# Designing a minibinder for Bartonella henselae holo-[acyl-carrier-protein] synthase

Target sequence: MIVGLGSDLTDIRRIERMLARYGDRFVQRIFTDIERNRSESLQKKSSSYAKRFAAKEACAKALGTGIACGINWKDMGVINLPSGKPIMKLTNRAQMQLQKLLPSHHDAIIHLSMTDDFPWAQAFIIIEAFPRG

Starting binder: DRPNRLTLEEIEEVLAEIAALMPQYSPRKQRLVREAQRILAEYKATTDPAERERIYRRLIYKLYYIQIKPPGQ

Co-folded model of the target and the binder:
């Protein structure tokens, strides 16, 4: 069953301005080390950061909290499987919030899709619950 | 971490720039700006180092968020 849904649209140009104005002070505050390492290895690094920002916002909406004061941005992180497929990984308070959405004896799968078409970066999150075993 | 912090002067400058644009913002975004102003006042009034760090984090997240979201959101 679907227990959460979220989407976000982020303007890459605004992310470009944040990177230009604040540099590492912005990046270190918002993005995980894995997200930074991935984005810095790409030619279109601003698009990569913007997609990951959109993914975190979409995820927070799907968790039912939005980007409120209680969930740290770094508790949501995009990682890439060996295939290159991006997935959303939750830790700490974000993971705890996910557990609150699940019925007893259920596990979750977080489906993530990201795309960009300048100046827009877009992300979608679907949280699906499955009976355990 | 000191290299990754904004100074009080930088925070005040950013918030002043945002506040000058507030008439163009949605009611929701105007509320975010007013919340940031309130958190800045808390930050300036607080002397306990652990509490100041918690307030700083709340303030910085909000300032970055406000700058990333378009005026209508």
């Amino acid at each position: 069953m679907i227990v959460g849904l979220g989407s976000d649209l982020t303007d890459i140009r605004r992310i470009e301005r944040m990177l230009a104005r604040y540099g590492d002070r912005f990046v270190q505050r918002i993005f995980t080390d894995i997200e930074r390492n991935r984005s810095e290895s790409l030619q279109k690094k601003s698009s990569s950061y913007a997609k990951r920002f959109a993914a975190k916002e979409a995820c927070a909406k799907a968790l039912g909290t939005g980007i409120a004061c209680g969930i740290n941005w770094k508790d949501m992180g995009v990682i890439n499987l060996p295939s290159g497929k991006p997935i959303m990984k939750l830790t700490n308070r974000a993971q705890m919030q996910l557990q609150k959405l699940l019925p007893s004896h259920h596990d979750a799968i977080i489906h993530l899709s990201m795309t960009d078409d300048f100046p827009w970066a877009q992300a979608f999150i679907i949280i699906e619950a499955f009976p355990r075993g | 971490d000191r290299p990754n912090r904004l100074t009080l002067e930088e925070i005040e400058e950013v918030l002043a720039e945002i506040a000058a644009l507030m008439p163009q913002y949605s009611p929701r975004k105007q509320r975010l700006v007013r919340e940031a102003q309130r958190i800045l006042a808390e930050y300036k009034a607080t002397t306990d180092p652990a509490e100041r760090e918690r307030i700083y984090r709340r303030l910085i997240y909000k300032l970055y968020y406000i700058q990333i979201k378009p005026p209508g959101q």

All structures and binding changes here are computed predictions, not measurements.

## Round 1: Y56E

Binder Tyr56, in helix 3, only grazes target Arg29. What does glutamate do here?

Result: It is predicted to impair binding greatly, and no reliable pose emerges. So faint a contact does not explain the loss; the ring may support the binder's own fold.

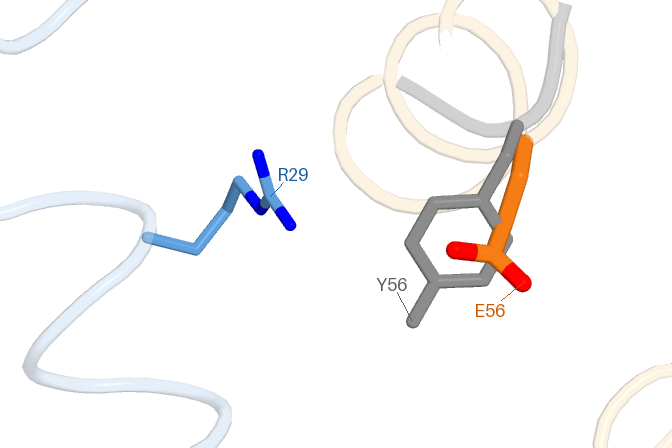
Y56E overlaid on the earlier pose near target Arg29, with the old side chain gray, the new one orange and target residues blue. Dashes in these pictures mark polar contacts in a single prediction; a bond that most other predictions lack is treated as absent in the text.

## Round 2: P70N

Binder Pro70, in the loop after helix 3, brushes target Arg14. How does asparagine compare?

Result: The variant is superior by the score and becomes the working design. Asn70 also only brushes Arg14, while binder Ile60 gains contact with target Arg29. A freer backbone may help the helix settle.

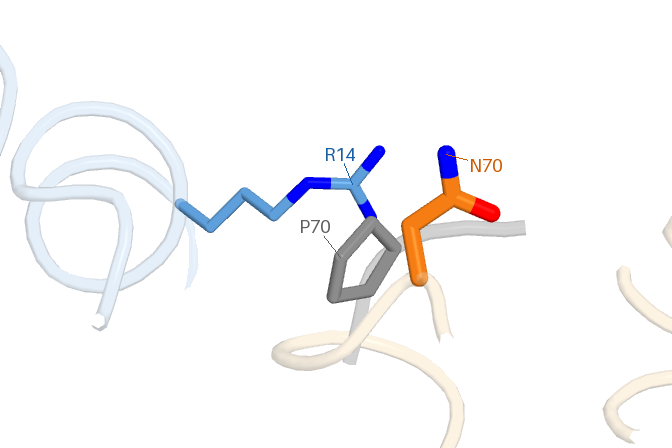
P70N beside target Arg14.

## Round 3: Y65H

Binder Tyr65, in helix 3, hydrogen-bonds to target Glu57 and rests against Trp73. What happens with histidine?

Result: The variant is far inferior by the score and cannot be placed reliably. The shorter side chain probably cannot serve both partners.

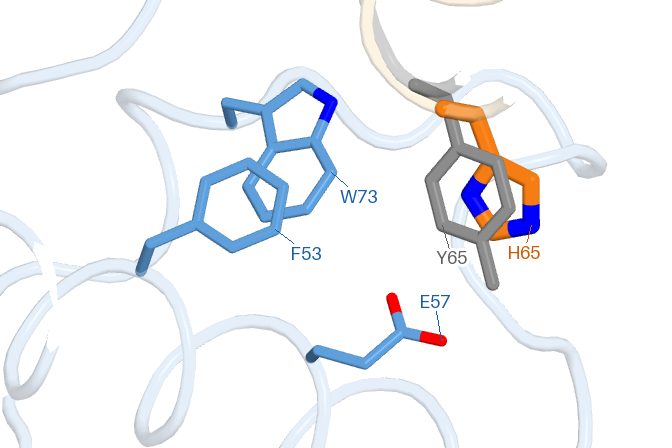
Y65H overlaid on the earlier pose near target Phe53, Glu57 and Trp73.

## Round 4: Y64V and K69R

Binder Tyr64, in helix 3, nestles among target Met18, Tyr22, Phe26, Arg29 and Ile30. The binder's loop residue Lys69 pairs with target Asp8 and bonds to the Leu9 backbone. How do valine and arginine fare?

Result: Together they are predicted to impair binding sharply. Arg69 keeps the salt bridge and hydrogen-bonds to target Thr10, but Val64 reaches only Met18 and Phe26. An underfilled pocket is the likelier cause, though neither mutation is tested alone.

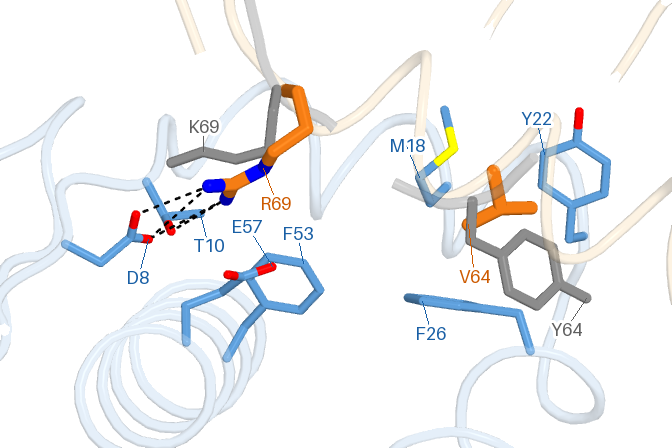
Y64V and K69R with target Asp8, Thr10, Met18 and Phe26.

## Round 5: Y61A and Y64F

Binder Tyr61, in helix 3, lies against target Arg29, Ile30, Asn72 and Trp73, beside the pocket holding binder Tyr64. What follows from trimming both tyrosines?

Result: The pair is predicted to improve binding and is carried forward. Ala61 makes little contact, while Phe64 keeps the pocket contacts and adds target Arg25. This largely nonpolar pocket may prefer a ring without a hydroxyl, but either mutation could contribute.

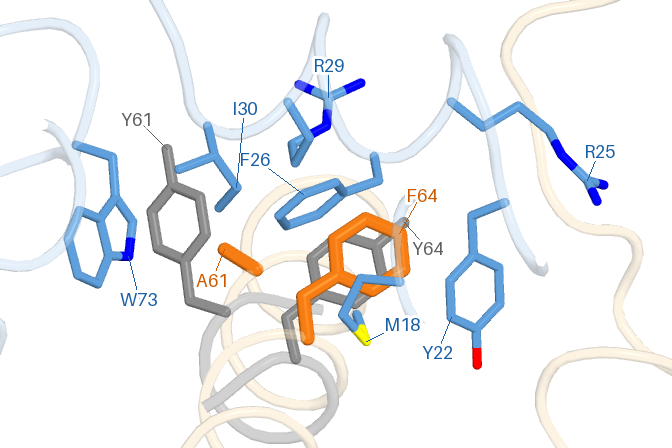
Y61A and Y64F with target Met18, Tyr22, Phe26, Arg29 and Trp73.

## Round 6: L6I, R57A and Q67M

The binder's loop residue Leu6 touches target Tyr22 and Arg25. In helix 3, binder Arg57 leans on target Arg29, and binder Gln67 touches target Met18 and hydrogen-bonds to Tyr22. What if all three change?

Result: The variant is inferior by the score. Ile6 keeps its partners, Ala57 scarcely reaches Arg29, and Met67 packs similarly but loses the Tyr22 hydrogen bond. That loss may matter, as may a broken salt bridge between binder Lys69 and target Glu57.

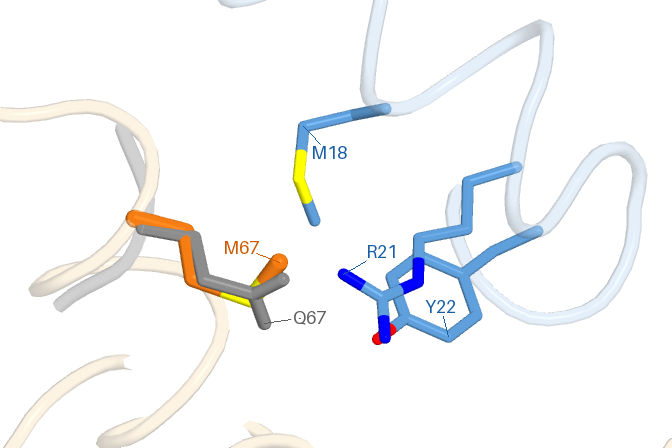
Q67M with target Met18, Arg21 and Tyr22.

## Round 7: A61Y, F64Y and N70K

In the binder, Ala61 skims the target, Phe64 fills the pocket and Asn70 now hydrogen-bonds to target Arg14. How do both original tyrosines fare with a new lysine?

Result: They are predicted to impair binding severely, leaving no dependable pose. Only Lys70 distinguishes this variant from the round 2 design, which suggests repulsion from Arg14.

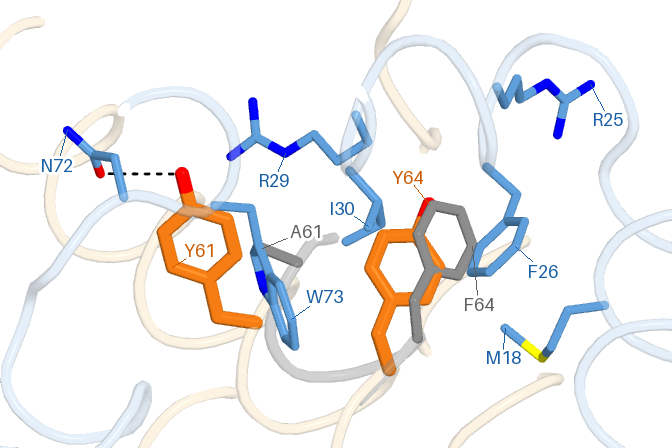
A61Y and F64Y with target Phe26, Arg29, Ile30 and Trp73.

## Round 8: I68V

Binder Ile68, ending helix 3, contacts target Ile15, Met18, Phe26 and Phe53. What does removing one carbon do?

Result: The mutation is predicted to impair binding. Val68 retains only Ile15 and Phe53, and binder Phe64 also loses contacts, suggesting a looser hydrophobic fit in this design.

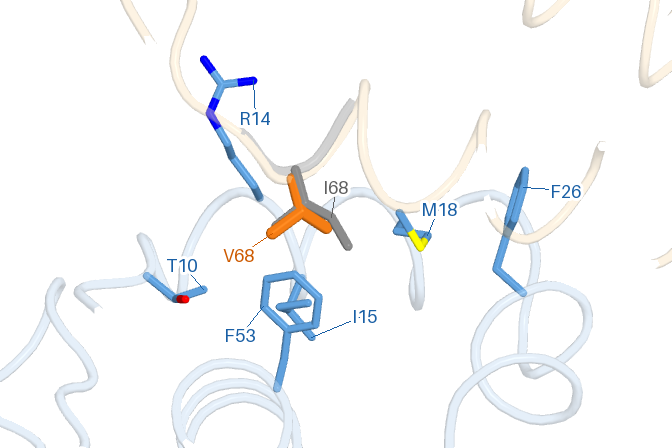
I68V with target Ile15, Met18, Phe26 and Phe53.

## Round 9: R57N and A61Y

Binder Arg57 meets the like-charged target Arg29, while binder Ala61 grazes target Arg29, Ile30 and Trp73. What do asparagine and tyrosine bring?

Result: The score is about level, and the working design stays. Asn57 hydrogen-bonds to Arg29 and Tyr61 presses against alanine's neighbors, but binder Lys69 loses its bridge to target Glu57. These effects may cancel.

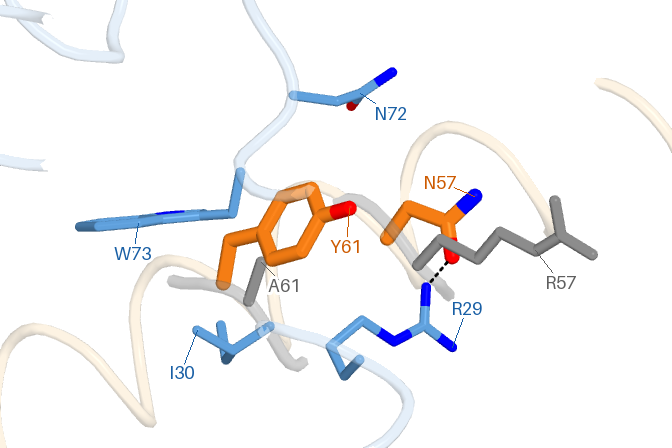
R57N and A61Y with target Arg29, Ile30 and Trp73.

## Round 10: R5M, F64Y and Q67K

The binder's loop residue Arg5 has a backbone hydrogen bond to target Arg25. Binder Phe64 and Gln67 both touch target Met18 and Tyr22. How does replacing them turn out?

Result: The variant is far inferior by the score, with no trustworthy pose. Lys67 may be repelled by target Arg14 and the Tyr64 hydroxyl may fit poorly, but the causes cannot be separated.

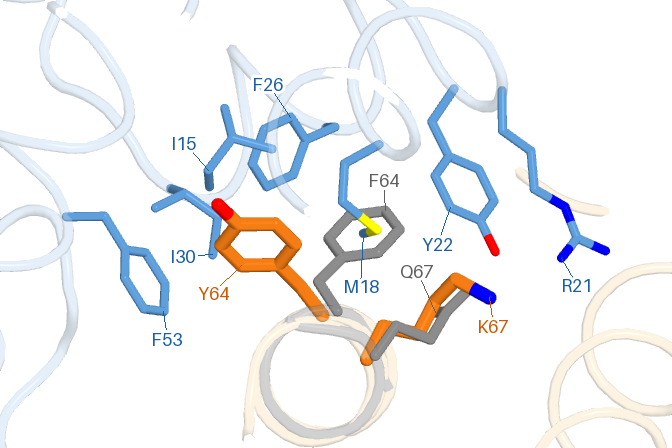
F64Y and Q67K overlaid on the earlier pose near target Met18, Tyr22 and Phe26.

## Round 11: E10K and E17K

Binder Glu10 and Glu17, in helix 1, form salt bridges with target Arg25 and Arg21, respectively. What does reversing both charges do?

Result: It is predicted to impair binding heavily, and the binder's placement becomes uncertain. Repulsion probably replaces attraction.

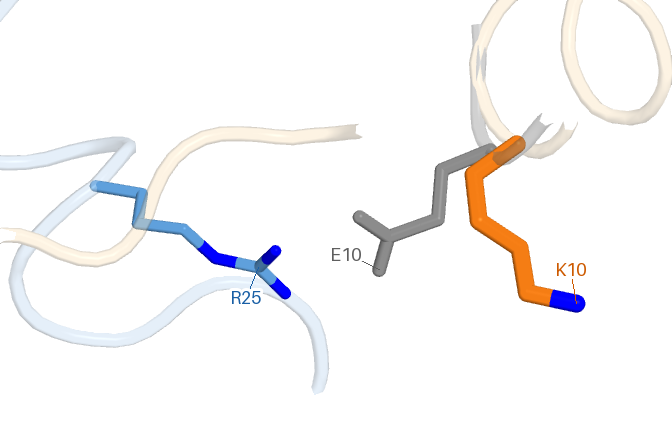
E10K overlaid on the earlier pose near target Arg25.

## Round 12: R57K

Binder Arg57 rests against target Arg29. How does lysine compare?

Result: Predicted binding is essentially unchanged, and the mutation is not kept. Lys57 preserves both the contact and the charge, which probably explains the tie.

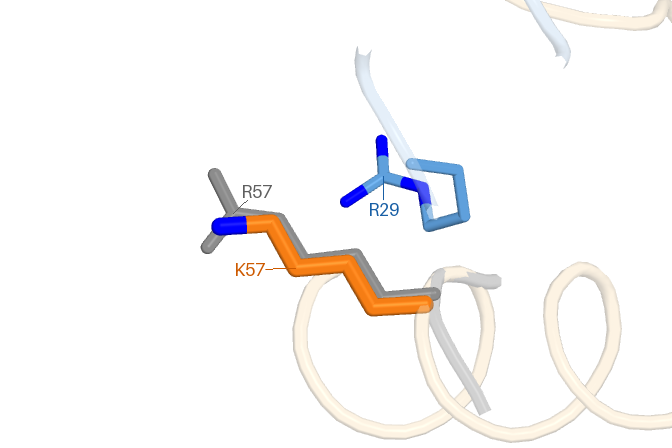
R57K beside target Arg29.

## Round 13: R2D, K62M and I68V

Binder Arg2, in the opening loop, and Lys62, in helix 3, have no consistent partners on the target. Binder Ile68 touches target Ile15, Met18, Phe26 and Phe53. What does this combination do?

Result: It is superior by the score and becomes the working design. Asp2 has no steady contact, while Met62 reaches target Ala68. Val68 retains Ile15, Phe26 and Phe53, and both it and binder Lys69 gain backbone hydrogen bonds to target Arg14. Since I68V alone is inferior, the gain presumably depends on one or both companions, perhaps through methionine's nonpolar contact.

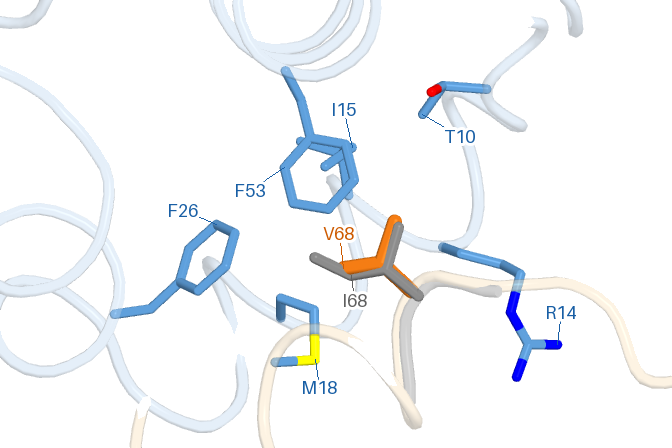
I68V with target Arg14, Ile15, Phe26 and Phe53.

## Round 14: R57N

Binder Arg57 still lies against target Arg29. What does asparagine do alone?

Result: The designs are comparable by the score, so Arg57 stays. Asn57 trades packing and a like-charge contact for a hydrogen bond to Arg29, apparently an even exchange.

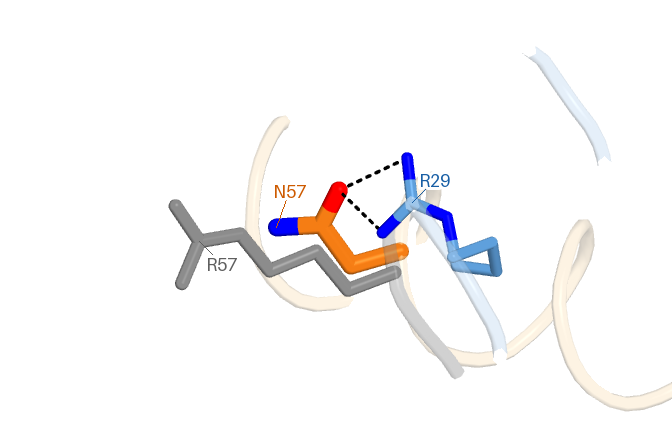
R57N beside target Arg29.

## Round 15: R57K and A61S

Binder Arg57 contacts target Arg29, and binder Ala61 lightly meets target Arg29 and Trp73. What about lysine and serine?

Result: Predicted binding holds about steady, and neither mutation is kept. The contacts persist, suggesting that both positions tolerate modest changes.

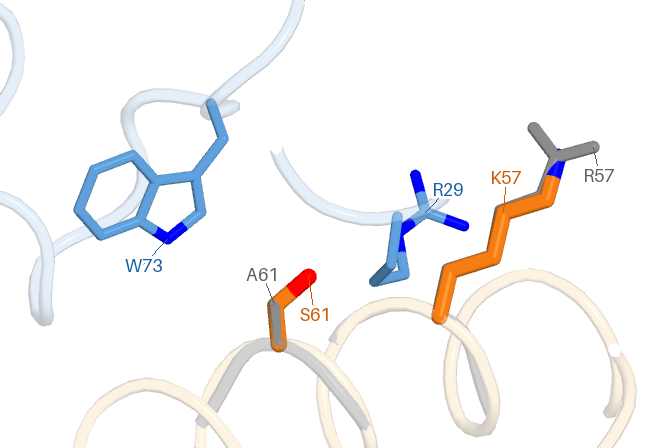
R57K and A61S with target Arg29 and Trp73.

## Round 16: N4Y

Binder Asn4, in the opening loop, touches target Asp24, Arg25 and Gln28, hydrogen-bonding to Gln28. How does tyrosine fare?

Result: The score barely moves, and Asn4 stays. Tyr4 keeps the same neighbors without the hydrogen bond; its larger surface may compensate.

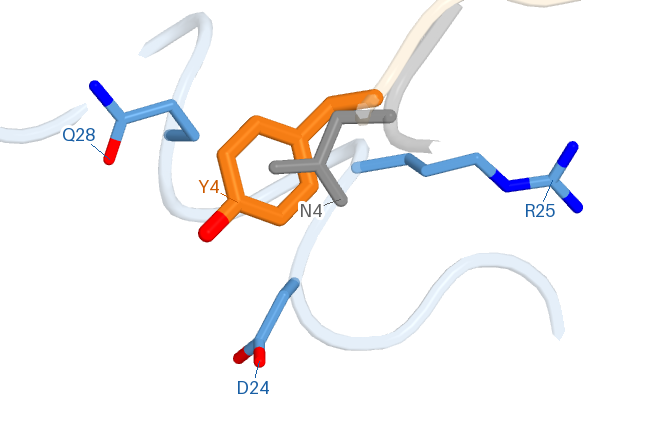
N4Y with target Asp24, Arg25 and Gln28.

## The final design

The best design comes from round 13 and is far superior to the start by the score. It carries R2D, Y61A, K62M, Y64F, I68V and P70N, and its interface is predicted with confidence.

Final binder: DDPNRLTLEEIEEVLAEIAALMPQYSPRKQRLVREAQRILAEYKATTDPAERERIYRRLIAMLFYIQVKNPGQ

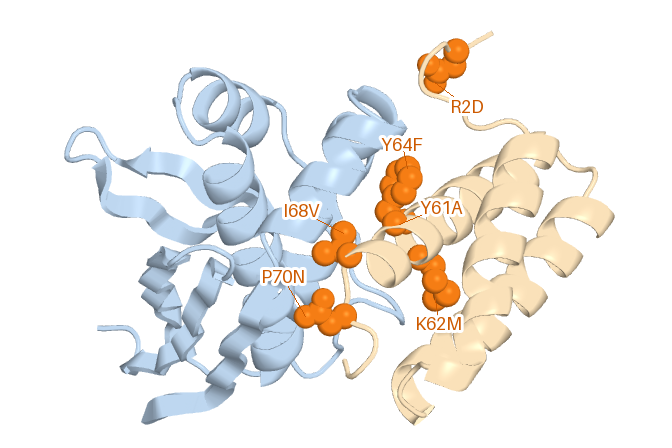
The final complex, with the target pale blue, the binder pale orange and side chains that differ from the start as orange spheres.

## What this target wants

The predictions favor an interface built on binder helix 3: phenylalanine filling the pocket at 64, tyrosine at 65 bonding to target Glu57, and glutamine at 67 bonding to target Tyr22. Position 68 suits a branched hydrophobic residue, with valine favored only alongside binder Asp2 and Met62.

Around this core, they favor complementary charges: glutamates at binder positions 10 and 17 facing target arginines, and lysine at 69 facing target Asp8 and Glu57. Asparagine suits binder position 70, while 4, 57 and 61 tolerate some variety.

They argue against glutamate at 56 and histidine at 65. From combined mutations, they also caution against a small side chain at 64 and positive charge at 10, 17, 67 or 70, near the target's arginines.